The target, a mammalian glutathione transferase (possibly just one domain of it): MCLSFRIDMYTEGIIDLYELFMCVLVTPDKKDTRMALIKDRRQNYYFPVFEKVLKSHGQDYLAGNKLSRADIHLVELLYCVEEVDASLLAAFPLLQALKTKISNLPNVKTFL

The starting binder, a nanobody of 112 residues: EVQLVESGGGLVQAGGSLRLSCVASGITHKYSLRAWYRQPPGNERDWVATIFYGNTDYADSVKGRFTVSRDNAKNTLYLQMNSLEPEDTATYYCWDHFFDIWGQGTLVTVSS

Predicted starting complex, target first:
Amino acid sequence: MCLSFRIDMYTEGIIDLYELFMCVLVTPDKKDTRMALIKDRRQNYYFPVFEKVLKSHGQDYLAGNKLSRADIHLVELLYCVEEVDASLLAAFPLLQALKTKISNLPNVKTFL
Amino acid sequence: EVQLVESGGGLVQAGGSLRLSCVASGITHKYSLRAWYRQPPGNERDWVATIFYGNTDYADSVKGRFTVSRDNAKNTLYLQMNSLEPEDTATYYCWDHFFDIWGQGTLVTVSS
């Protein structure tokens, strides 16, 4: 799987999670069902997958040693999760390290 | 749907100041990376400034004169422009990275 395809796949998953969250805010009669789905996908699929990717190659970013738009998208989501409940990141120390690194804006203008 | 609307542009004498605003409406992301760009007449769009969670970065040509800031309570991005020069004449655009959307722009004309 080429690098560009992996970056696109990660980015789509992160945006889908965020859109599901925002959709719950506008359709309150389905709120509990959609919040349960969002929590399940985030905690049991996306965050463990991203944590495993970082652990498996041991490098700084989702795609390896190079910053990509997927890292920025992930950190944008991680700030939202942290605001809701910071303990939701407790099982994901590599995601927390990524959040800190990206927050300092390393080379982000290459993606602007 | 997210919309960005810039305002605050106008005609100003060299050495003067302006503050631009970019109001976000609709389903927004208060932790998205946001940026200002500008397009001088007859030229391509150039990056000006980036803000992500309170960390900022600037193009060399505007460092020390321009300040980007963000008020999440108002969903508003600001660009404070001081010590304006004729080469700052451009249409200024705000950009939201997460949704990949642009405002319509606001024209700044700096006369000598």
């Amino acid at each position: 799987m080429c690098l560009s395809f992996r970056i696109d796949m990660y980015t789509e998953g992160i945006i889908d999670l965020y859109e599901l969250f925002m959709c719950v805010l506008v359709t309150p009669d389905k709120k509990d069902t959609r919040m349960a789905l969002i929590k399940d996908r985030r905690q049991n699929y996306y965050f463990p997958v991203f944590e495993k990717v970082l652990k498996s190659h041991g490098q700084d970013y989702l795609a390896g040693n190079k910053l990509s738009r997927a890292d920025i998208h992930l950190v944008e989501l991680l700030y939202c999760v942290e605001e809701v409940d910071a303990s939701l990141l407790a099982a994901f120390p590599l995601l927390q390290a990524l959040k800190t690194k990206i927050s300092n804006l390393p080379n982000v203008k290459t993606f602007l | 749907e997210v919309q960005l609307v810039e305002s605050g542009g106008g005609l100003v004498q060299a050495g003067g100041s302006l503050r631009l605003s970019c109001v976000a409406s609709g389903i927004t992301h208060k932790y998205s990376l946001r940026a200002w760009y500008r397009q001088p007449p007859g030229n391509e769009r150039d990056w000006v400034a980036t803000i992500f969670y309170g960390n900022t970065d600037y193009a060399d040509s505007v460092k020390g004169r321009f300040t980007v800031s963000r008020d999440n309570a108002k969903n508003t991005l600001y660009l404070q422009m001081n010590s304006l020069e004729p080469e700052d004449t451009a249409t200024y655009y705000c950009w939201d990275h997460f949704f990949d959307i642009w405002g319509q722009g606001t024209l700044v004309t700096v006369s000598s």

The site is mostly helical. The target's Tyr18, Met22, Leu25 and Val26 form one stretch, Ile72 to Glu83 another, and Ile102 to Leu112 a third that includes loop residues. At the start, the binder's CDR1 spans the first two stretches, CDR2 and CDR3 lie against the target's Tyr79 and Glu76, and framework residues reach its Lys109 and Leu112. Numbering is sequential along each chain, with no antibody scheme.

All structures and outcomes here are computed predictions, and none comes from an assay. Each design is built on, and compared with, the best one so far, called the reference.

The first design, p.Tyr31Gly+p.Trp95Phe, makes the modelled interaction much weaker. In the reference, Tyr31 in CDR1 rests against the target's Tyr79, Cys80 and Glu83 and hydrogen-bonds to Glu83, while Trp95 in CDR3 covers the target's Leu112. Both changes remove contact surface, and the binder can no longer be placed reliably. Either could be responsible.

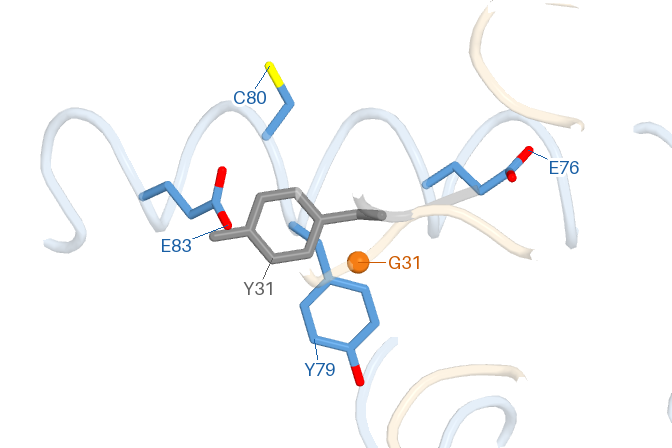
The p.Tyr31Gly change beside the target's Glu76, Tyr79, Cys80 and Glu83, with the old side chain in gray, the new one in orange and target residues in blue. These views use one predicted model apiece and draw its polar contacts as dashes; only those that persist from model to model count as bonds in the text.

With p.Ile27Leu+p.Lys30Tyr, the modelled interaction again weakens sharply. Leucine reshapes the CDR1 side chain that meets the target's Met22, and tyrosine cannot make the salt bridge that Lys30 forms with the target's Glu83. The lost charge pair is a plausible cause, but there is no dependable pose to inspect.

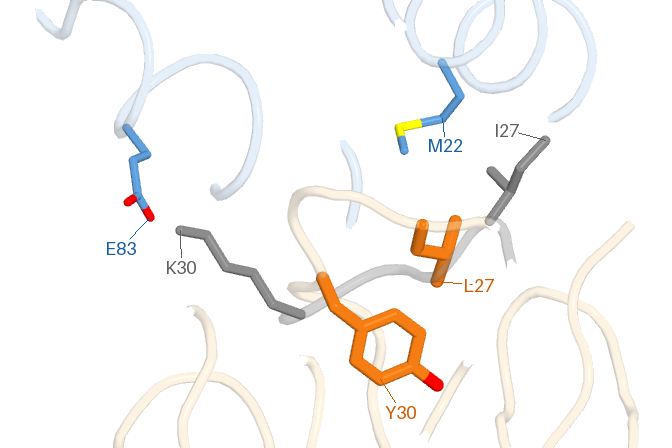
The p.Ile27Leu+p.Lys30Tyr changes with the target's Met22 and Glu83.

Next, p.His29Ser+p.Phe52Leu gives a weaker modelled interaction. Phe52 in CDR2 fills a largely nonpolar patch made by the target's Val75, Glu76, Tyr79, Ile102 and Leu105, whereas leucine only grazes Glu76 and Ile102. In CDR1, Ser29 keeps histidine's contact with the target's Tyr18 and adds a hydrogen bond there, but lets go of Glu76. The emptied patch looks costly, though the changes are not tested apart.

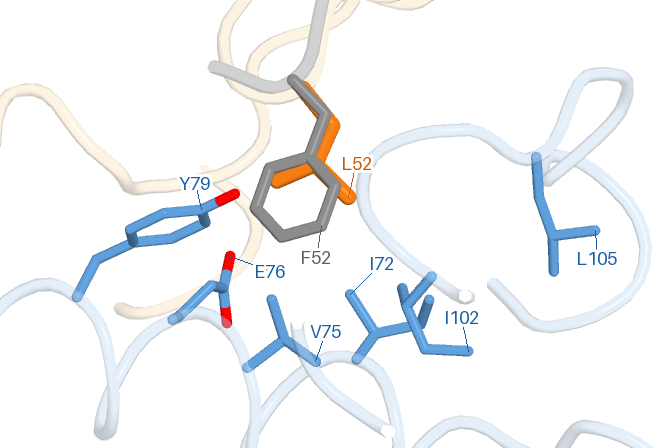
The p.Phe52Leu change among the target's Val75, Glu76, Tyr79, Ile102 and Leu105.

For p.Phe52Thr+p.Asn55Asp, the modelled interaction is far weaker, and the binding geometry becomes uncertain. Threonine offers that same patch even less surface than leucine. Asn55, also in CDR2, hydrogen-bonds to the backbone of the target's Ser103, and aspartate would replace its donor amide with a negative charge.

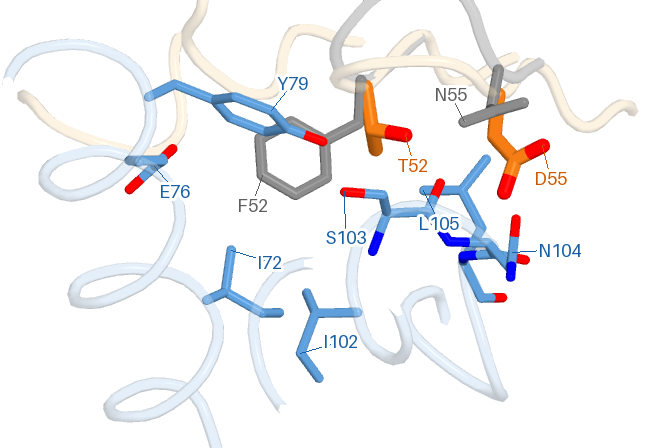
The p.Phe52Thr+p.Asn55Asp variant laid onto the earlier design's pose, near the target's Tyr79, Ile102, Ser103 and Leu105.

The pair p.Ile27Met+p.Tyr31Trp weakens the modelled interaction greatly. Methionine puts a more flexible chain where the binder meets the target's Met22. Tryptophan is bulkier than tyrosine and lacks the hydroxyl available to the target's Glu83. Both changes preserve the general character of the side chain, yet no trustworthy complex emerges.

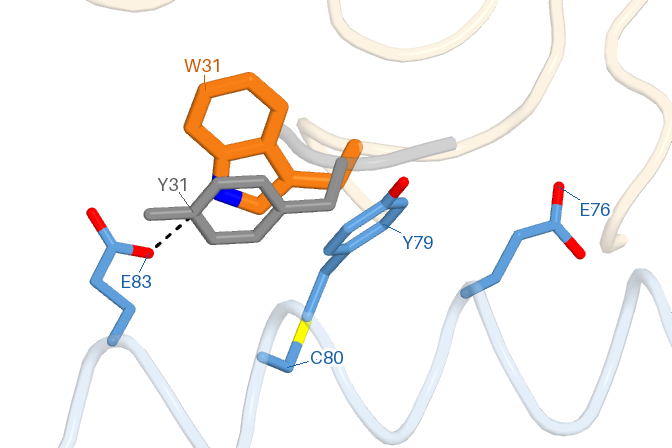
The p.Tyr31Trp change next to the target's Tyr79, Cys80 and Glu83.

On its own, p.Tyr31Val leaves the modelled interaction much weaker, with no well-defined pose. Valine has neither the ring that lies along the target's Tyr79 and Cys80 nor a group to hydrogen-bond with Glu83. This single change suggests that the starting interface depends on Tyr31.

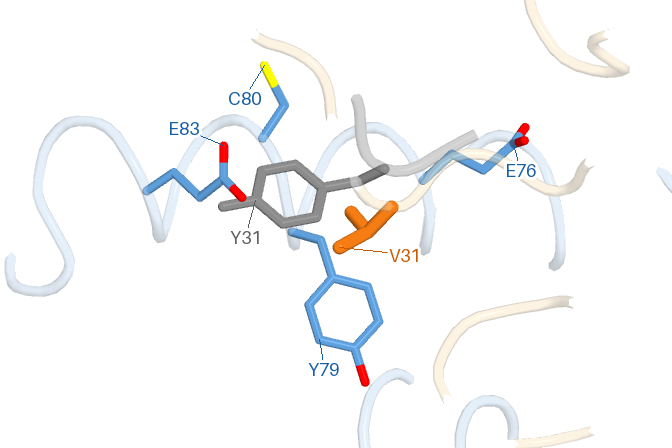
The p.Tyr31Val change facing the target's Tyr79, Cys80 and Glu83.

Under p.Lys30Pro+p.Tyr31Leu, the modelled interaction becomes far weaker. These changes remove both the salt bridge and the hydrogen bond to the target's Glu83, and proline also restricts the CDR1 backbone. The prediction cannot settle on a position for the binder, so the starting design remains the reference.

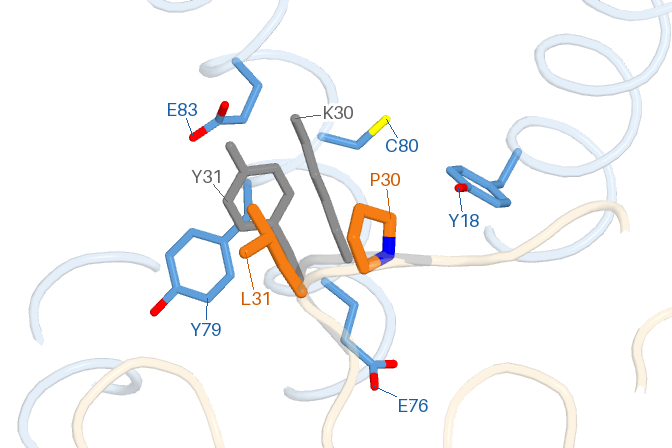
The p.Lys30Pro+p.Tyr31Leu changes near the target's Tyr79, Cys80 and Glu83.

With p.Leu33Tyr+p.Phe98Gly, the modelled interaction gets stronger. Tyr33 in CDR1 keeps leucine's contacts with the target's Ile72 and Val108, along with its backbone hydrogen bond to Glu76. Being longer, it also reaches the target's Leu112 and hydrogen-bonds to the backbone of Lys109. In CDR3, Gly98 gives up a ring that lay against the target's Tyr18 and Glu76, and bonds to Glu76 through its backbone instead.

The neighbors shift too. The binder's Thr28 meets the target's Met22, its Tyr31 reaches Leu25, and its Ser32 hydrogen-bonds to Tyr18. Meanwhile, the binder's His29 leaves the target's Tyr18 and Glu76, and its Phe52 leaves Ile102. Removing one ring while adding another may let the loops settle differently. The credit belongs to the pair, and both changes enter the reference.

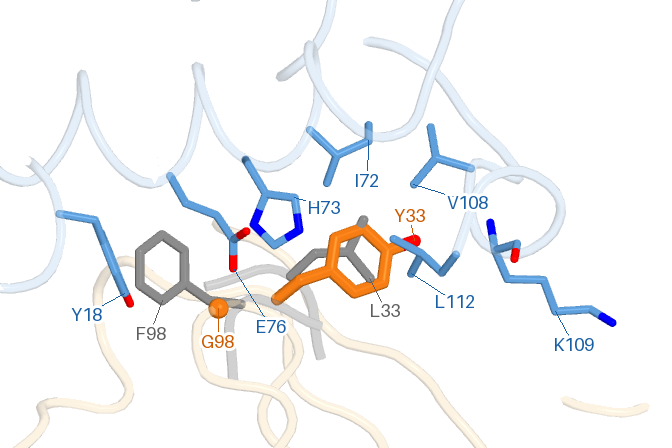
The p.Leu33Tyr+p.Phe98Gly changes with the target's Tyr18, Ile72, Glu76, Val108, Lys109 and Leu112.

Making p.Trp95Ile+p.Gly98Arg produces a much weaker modelled interaction and an unreliable pose. Isoleucine offers the target's Leu112 less surface than tryptophan. Arginine might seem a natural partner for the target's Glu76, but it could disturb the backbone hydrogen bond that Gly98 makes there. Both designs that replace Trp95 lose ground, each with a second change clouding the cause.

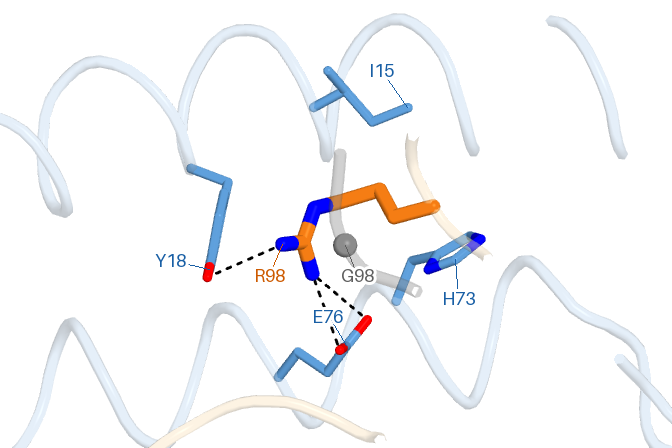
The p.Gly98Arg change near the target's Ile15, Tyr18, His73 and Glu76.

After p.Thr28Val, the modelled interaction is essentially unchanged. Valine has threonine's shape, with a methyl in place of the hydroxyl, and it touches the target's Met22 just as threonine does. Elsewhere, the binder's Tyr33 loses its bond to the target's Lys109 and its Phe52 loses contact with Glu76, while an unfavorable approach between the binder's Asp96 and that same glutamate disappears. These effects may cancel, and the change is not kept.

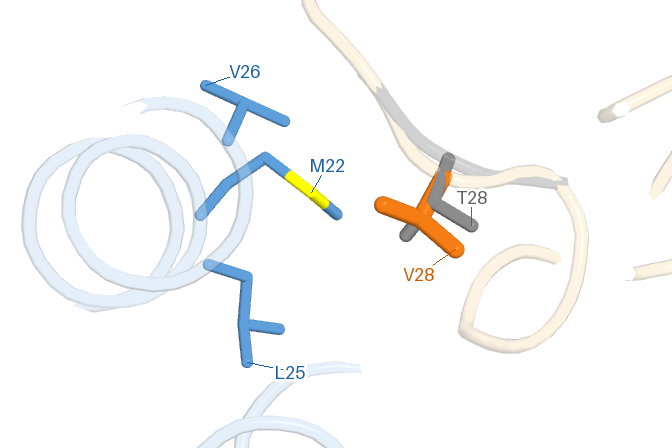
The p.Thr28Val change beside the target's Met22, Leu25 and Val26.

The modelled interaction for p.Ile27Trp+p.Asp57Leu is weaker. Trp27 still meets the target's Met22 but finds no new partner for its large ring. In CDR2, Asp57 only brushes the target's Asn107, and leucine makes similarly faint contact with Pro106, Asn107 and Lys109. The binder also loses hydrogen bonds from Ser32 to the target's Tyr18 and from Tyr33 to Lys109, plus Phe52's contact with Glu76. The added hydrophobic bulk appears to buy little.

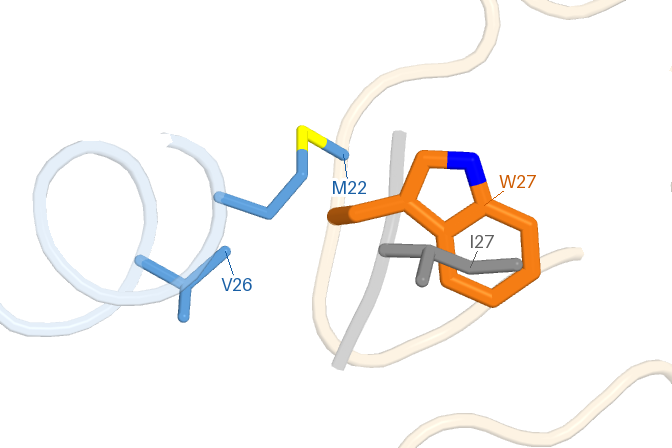
The p.Ile27Trp change with the target's Met22 and Val26.

Applied to the current reference, p.Tyr31Val makes the modelled interaction stronger. Valine gives up the hydrogen bond to the target's Glu83 but still contacts Leu25, Tyr79, Cys80 and Glu83. The binder's Thr28 now reaches the target's Leu25, its Lys30 rests against Glu83, and its Tyr33 against Glu76, although Tyr33's bond to Lys109 is lost.

This very change badly weakens the modelled interaction in the starting design. The backgrounds differ only by Tyr33 and Gly98, which suggests that this pair supports the interface well enough to do without Tyr31, so that a compact side chain can let CDR1 sit closer. Val31 is carried forward.

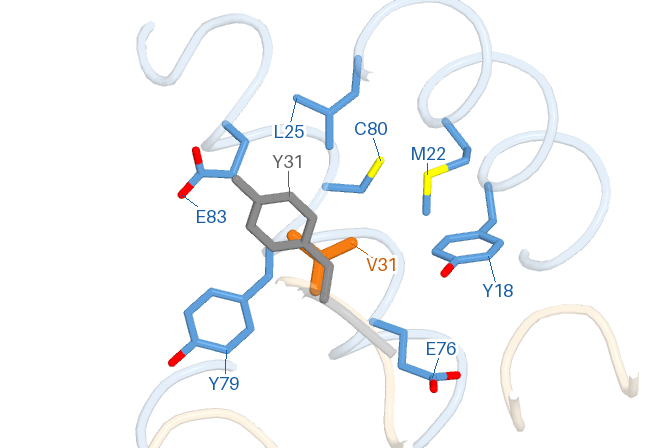
The p.Tyr31Val change among the target's Leu25, Tyr79, Cys80 and Glu83.

The single change p.Ile27Arg weakens the modelled interaction. Arginine abandons the target's Met22 and lies against Val26 instead, and a new hydrogen bond from the binder's Asp57 to the backbone of the target's Asn107 does not compensate. A long, charged side chain probably suits this greasy spot less well than isoleucine.

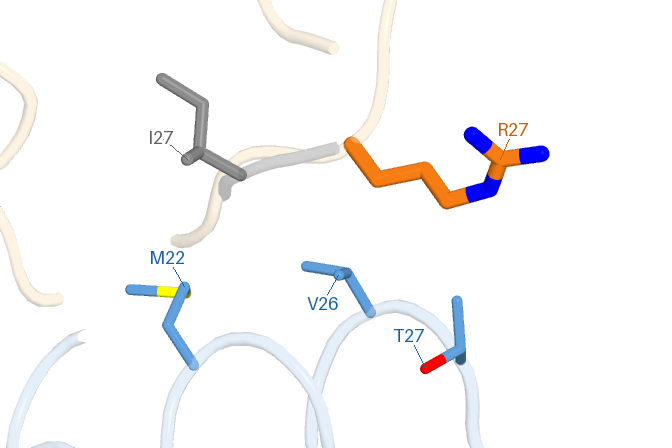
The p.Ile27Arg change near the target's Met22, Val26 and Thr27.

A far weaker modelled interaction follows p.Gly26Ser+p.Ser32Gln, with no credible placement of the binder. In the reference, Gly26 only skims the target's Met22 and Val26, while Ser32 hydrogen-bonds to the target's Tyr18. Serine could restrict a CDR1 bend that glycine allows, or glutamine could be too long for the space it inherits.

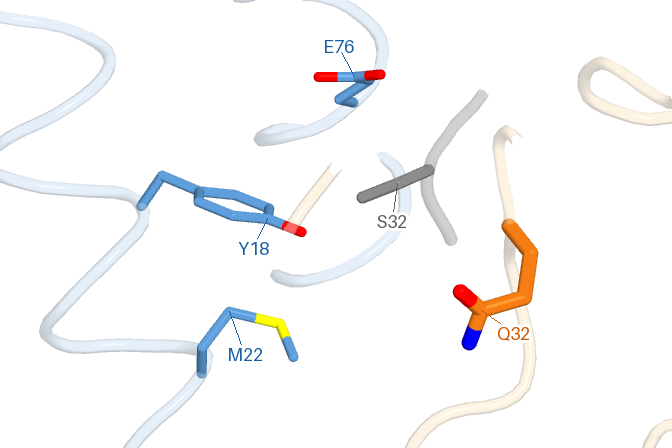
The p.Ser32Gln change beside the target's Tyr18, Met22 and Glu76.

With p.Thr28Val+p.His29Leu, the modelled interaction strengthens. Val28 keeps threonine's contacts with the target's Met22 and Leu25, both good partners for a nonpolar side chain. At binder position 29, neither histidine nor leucine touches the target consistently. The binder's Val31 gains contact with the target's Tyr18 as its Ser32 loses the hydrogen bond there.

These contacts do not fully explain the gain. Val28 alone made no clear difference in an earlier background, so Leu29 may help shape the loop, or Val28 may matter more once Val31 is present. Both changes join the reference.

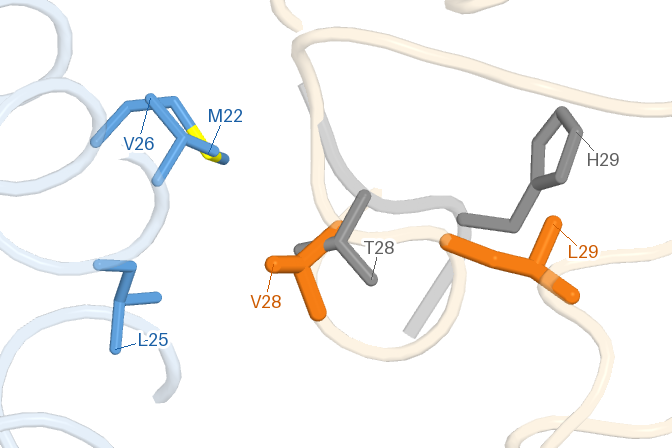
The p.Thr28Val+p.His29Leu changes with the target's Met22, Leu25 and Val26.

Introducing p.Val31Ser leaves the modelled interaction weaker. Valine now bridges the target's Tyr18, Tyr79 and Cys80, whereas serine holds only Cys80. The binder's Phe52 regains contact with the target's Glu76, but not to enough effect. Smallness alone seems insufficient here, since valine's methyl groups reach aromatic rings that serine misses.

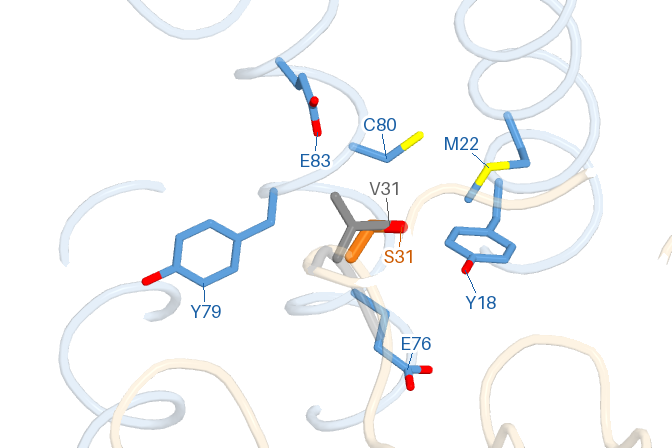
The p.Val31Ser change among the target's Tyr18, Tyr79 and Cys80.

For p.Asn55Ile+p.Asp57Thr, the modelled interaction gets much weaker and the pose is left in doubt. In this reference, the binder's Asn55 hydrogen-bonds to the backbone of the target's Leu105, which an isoleucine side chain cannot do. Asp57 makes only glancing contact with the target's Asn107, so losing the asparagine is the likelier cause, though it is not isolated.

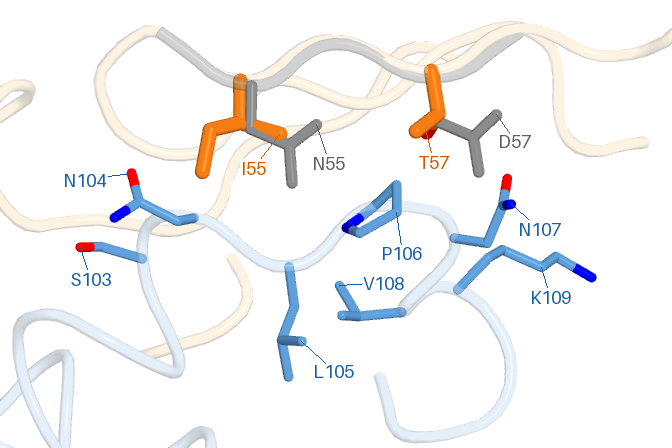
The p.Asn55Ile+p.Asp57Thr variant laid onto the earlier design's pose, along the target's Ser103 to Lys109.

The best design overall carries p.Thr28Val+p.His29Leu+p.Tyr31Val+p.Leu33Tyr+p.Phe98Gly. Its modelled interaction is far stronger than that of the starting binder, and its interface is predicted with confidence.

Its sequence: EVQLVESGGGLVQAGGSLRLSCVASGIVLKVSYRAWYRQPPGNERDWVATIFYGNTDYADSVKGRFTVSRDNAKNTLYLQMNSLEPEDTATYYCWDHGFDIWGQGTLVTVSS

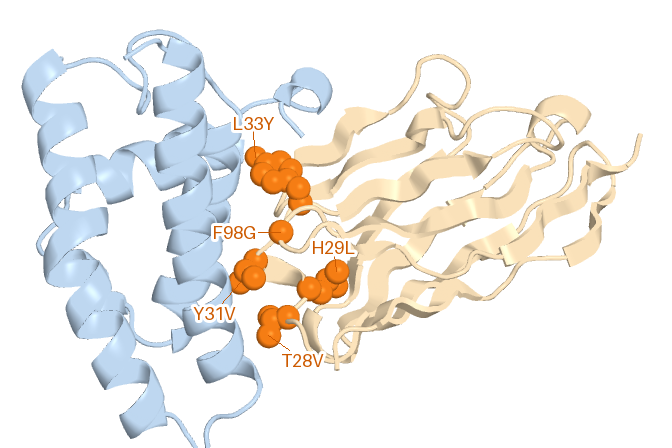
The whole final complex, with the target in pale blue, the binder in pale orange and the side chains that differ from the start as orange spheres.

Against this target, the predictions favor compact, nonpolar side chains in CDR1. The binder's Ile27 and Val28 cover the target's Met22, with Val28 also reaching Leu25, and its Val31 fits among Tyr18, Tyr79 and Cys80. That last valine is favored only once Tyr33 and Gly98 are in place.

Aromatic residues carry much of the remaining modelled interface. The binder's Tyr33 spans the target's Ile72, Glu76, Val108 and Leu112, and its Phe52 lies against Val75, Tyr79 and Ser103. The binder's Trp95 covers the target's Leu112, while its Phe99 meets Tyr18, Glu19 and Met22. The favored polar links run from the binder's Lys30 to the target's Glu83, from His97 and the Tyr33 backbone to Glu76, and from Asn55 to the backbone of Leu105.

The predictions argue most directly against arginine at binder position 27 and serine at 31. From paired changes, they also caution against shrinking Phe52 or Trp95, replacing Lys30 or Asn55, and enlarging Gly26, Ser32 or Gly98. They suggest, too, that a change rejected in one background deserves another look once its neighbors have moved.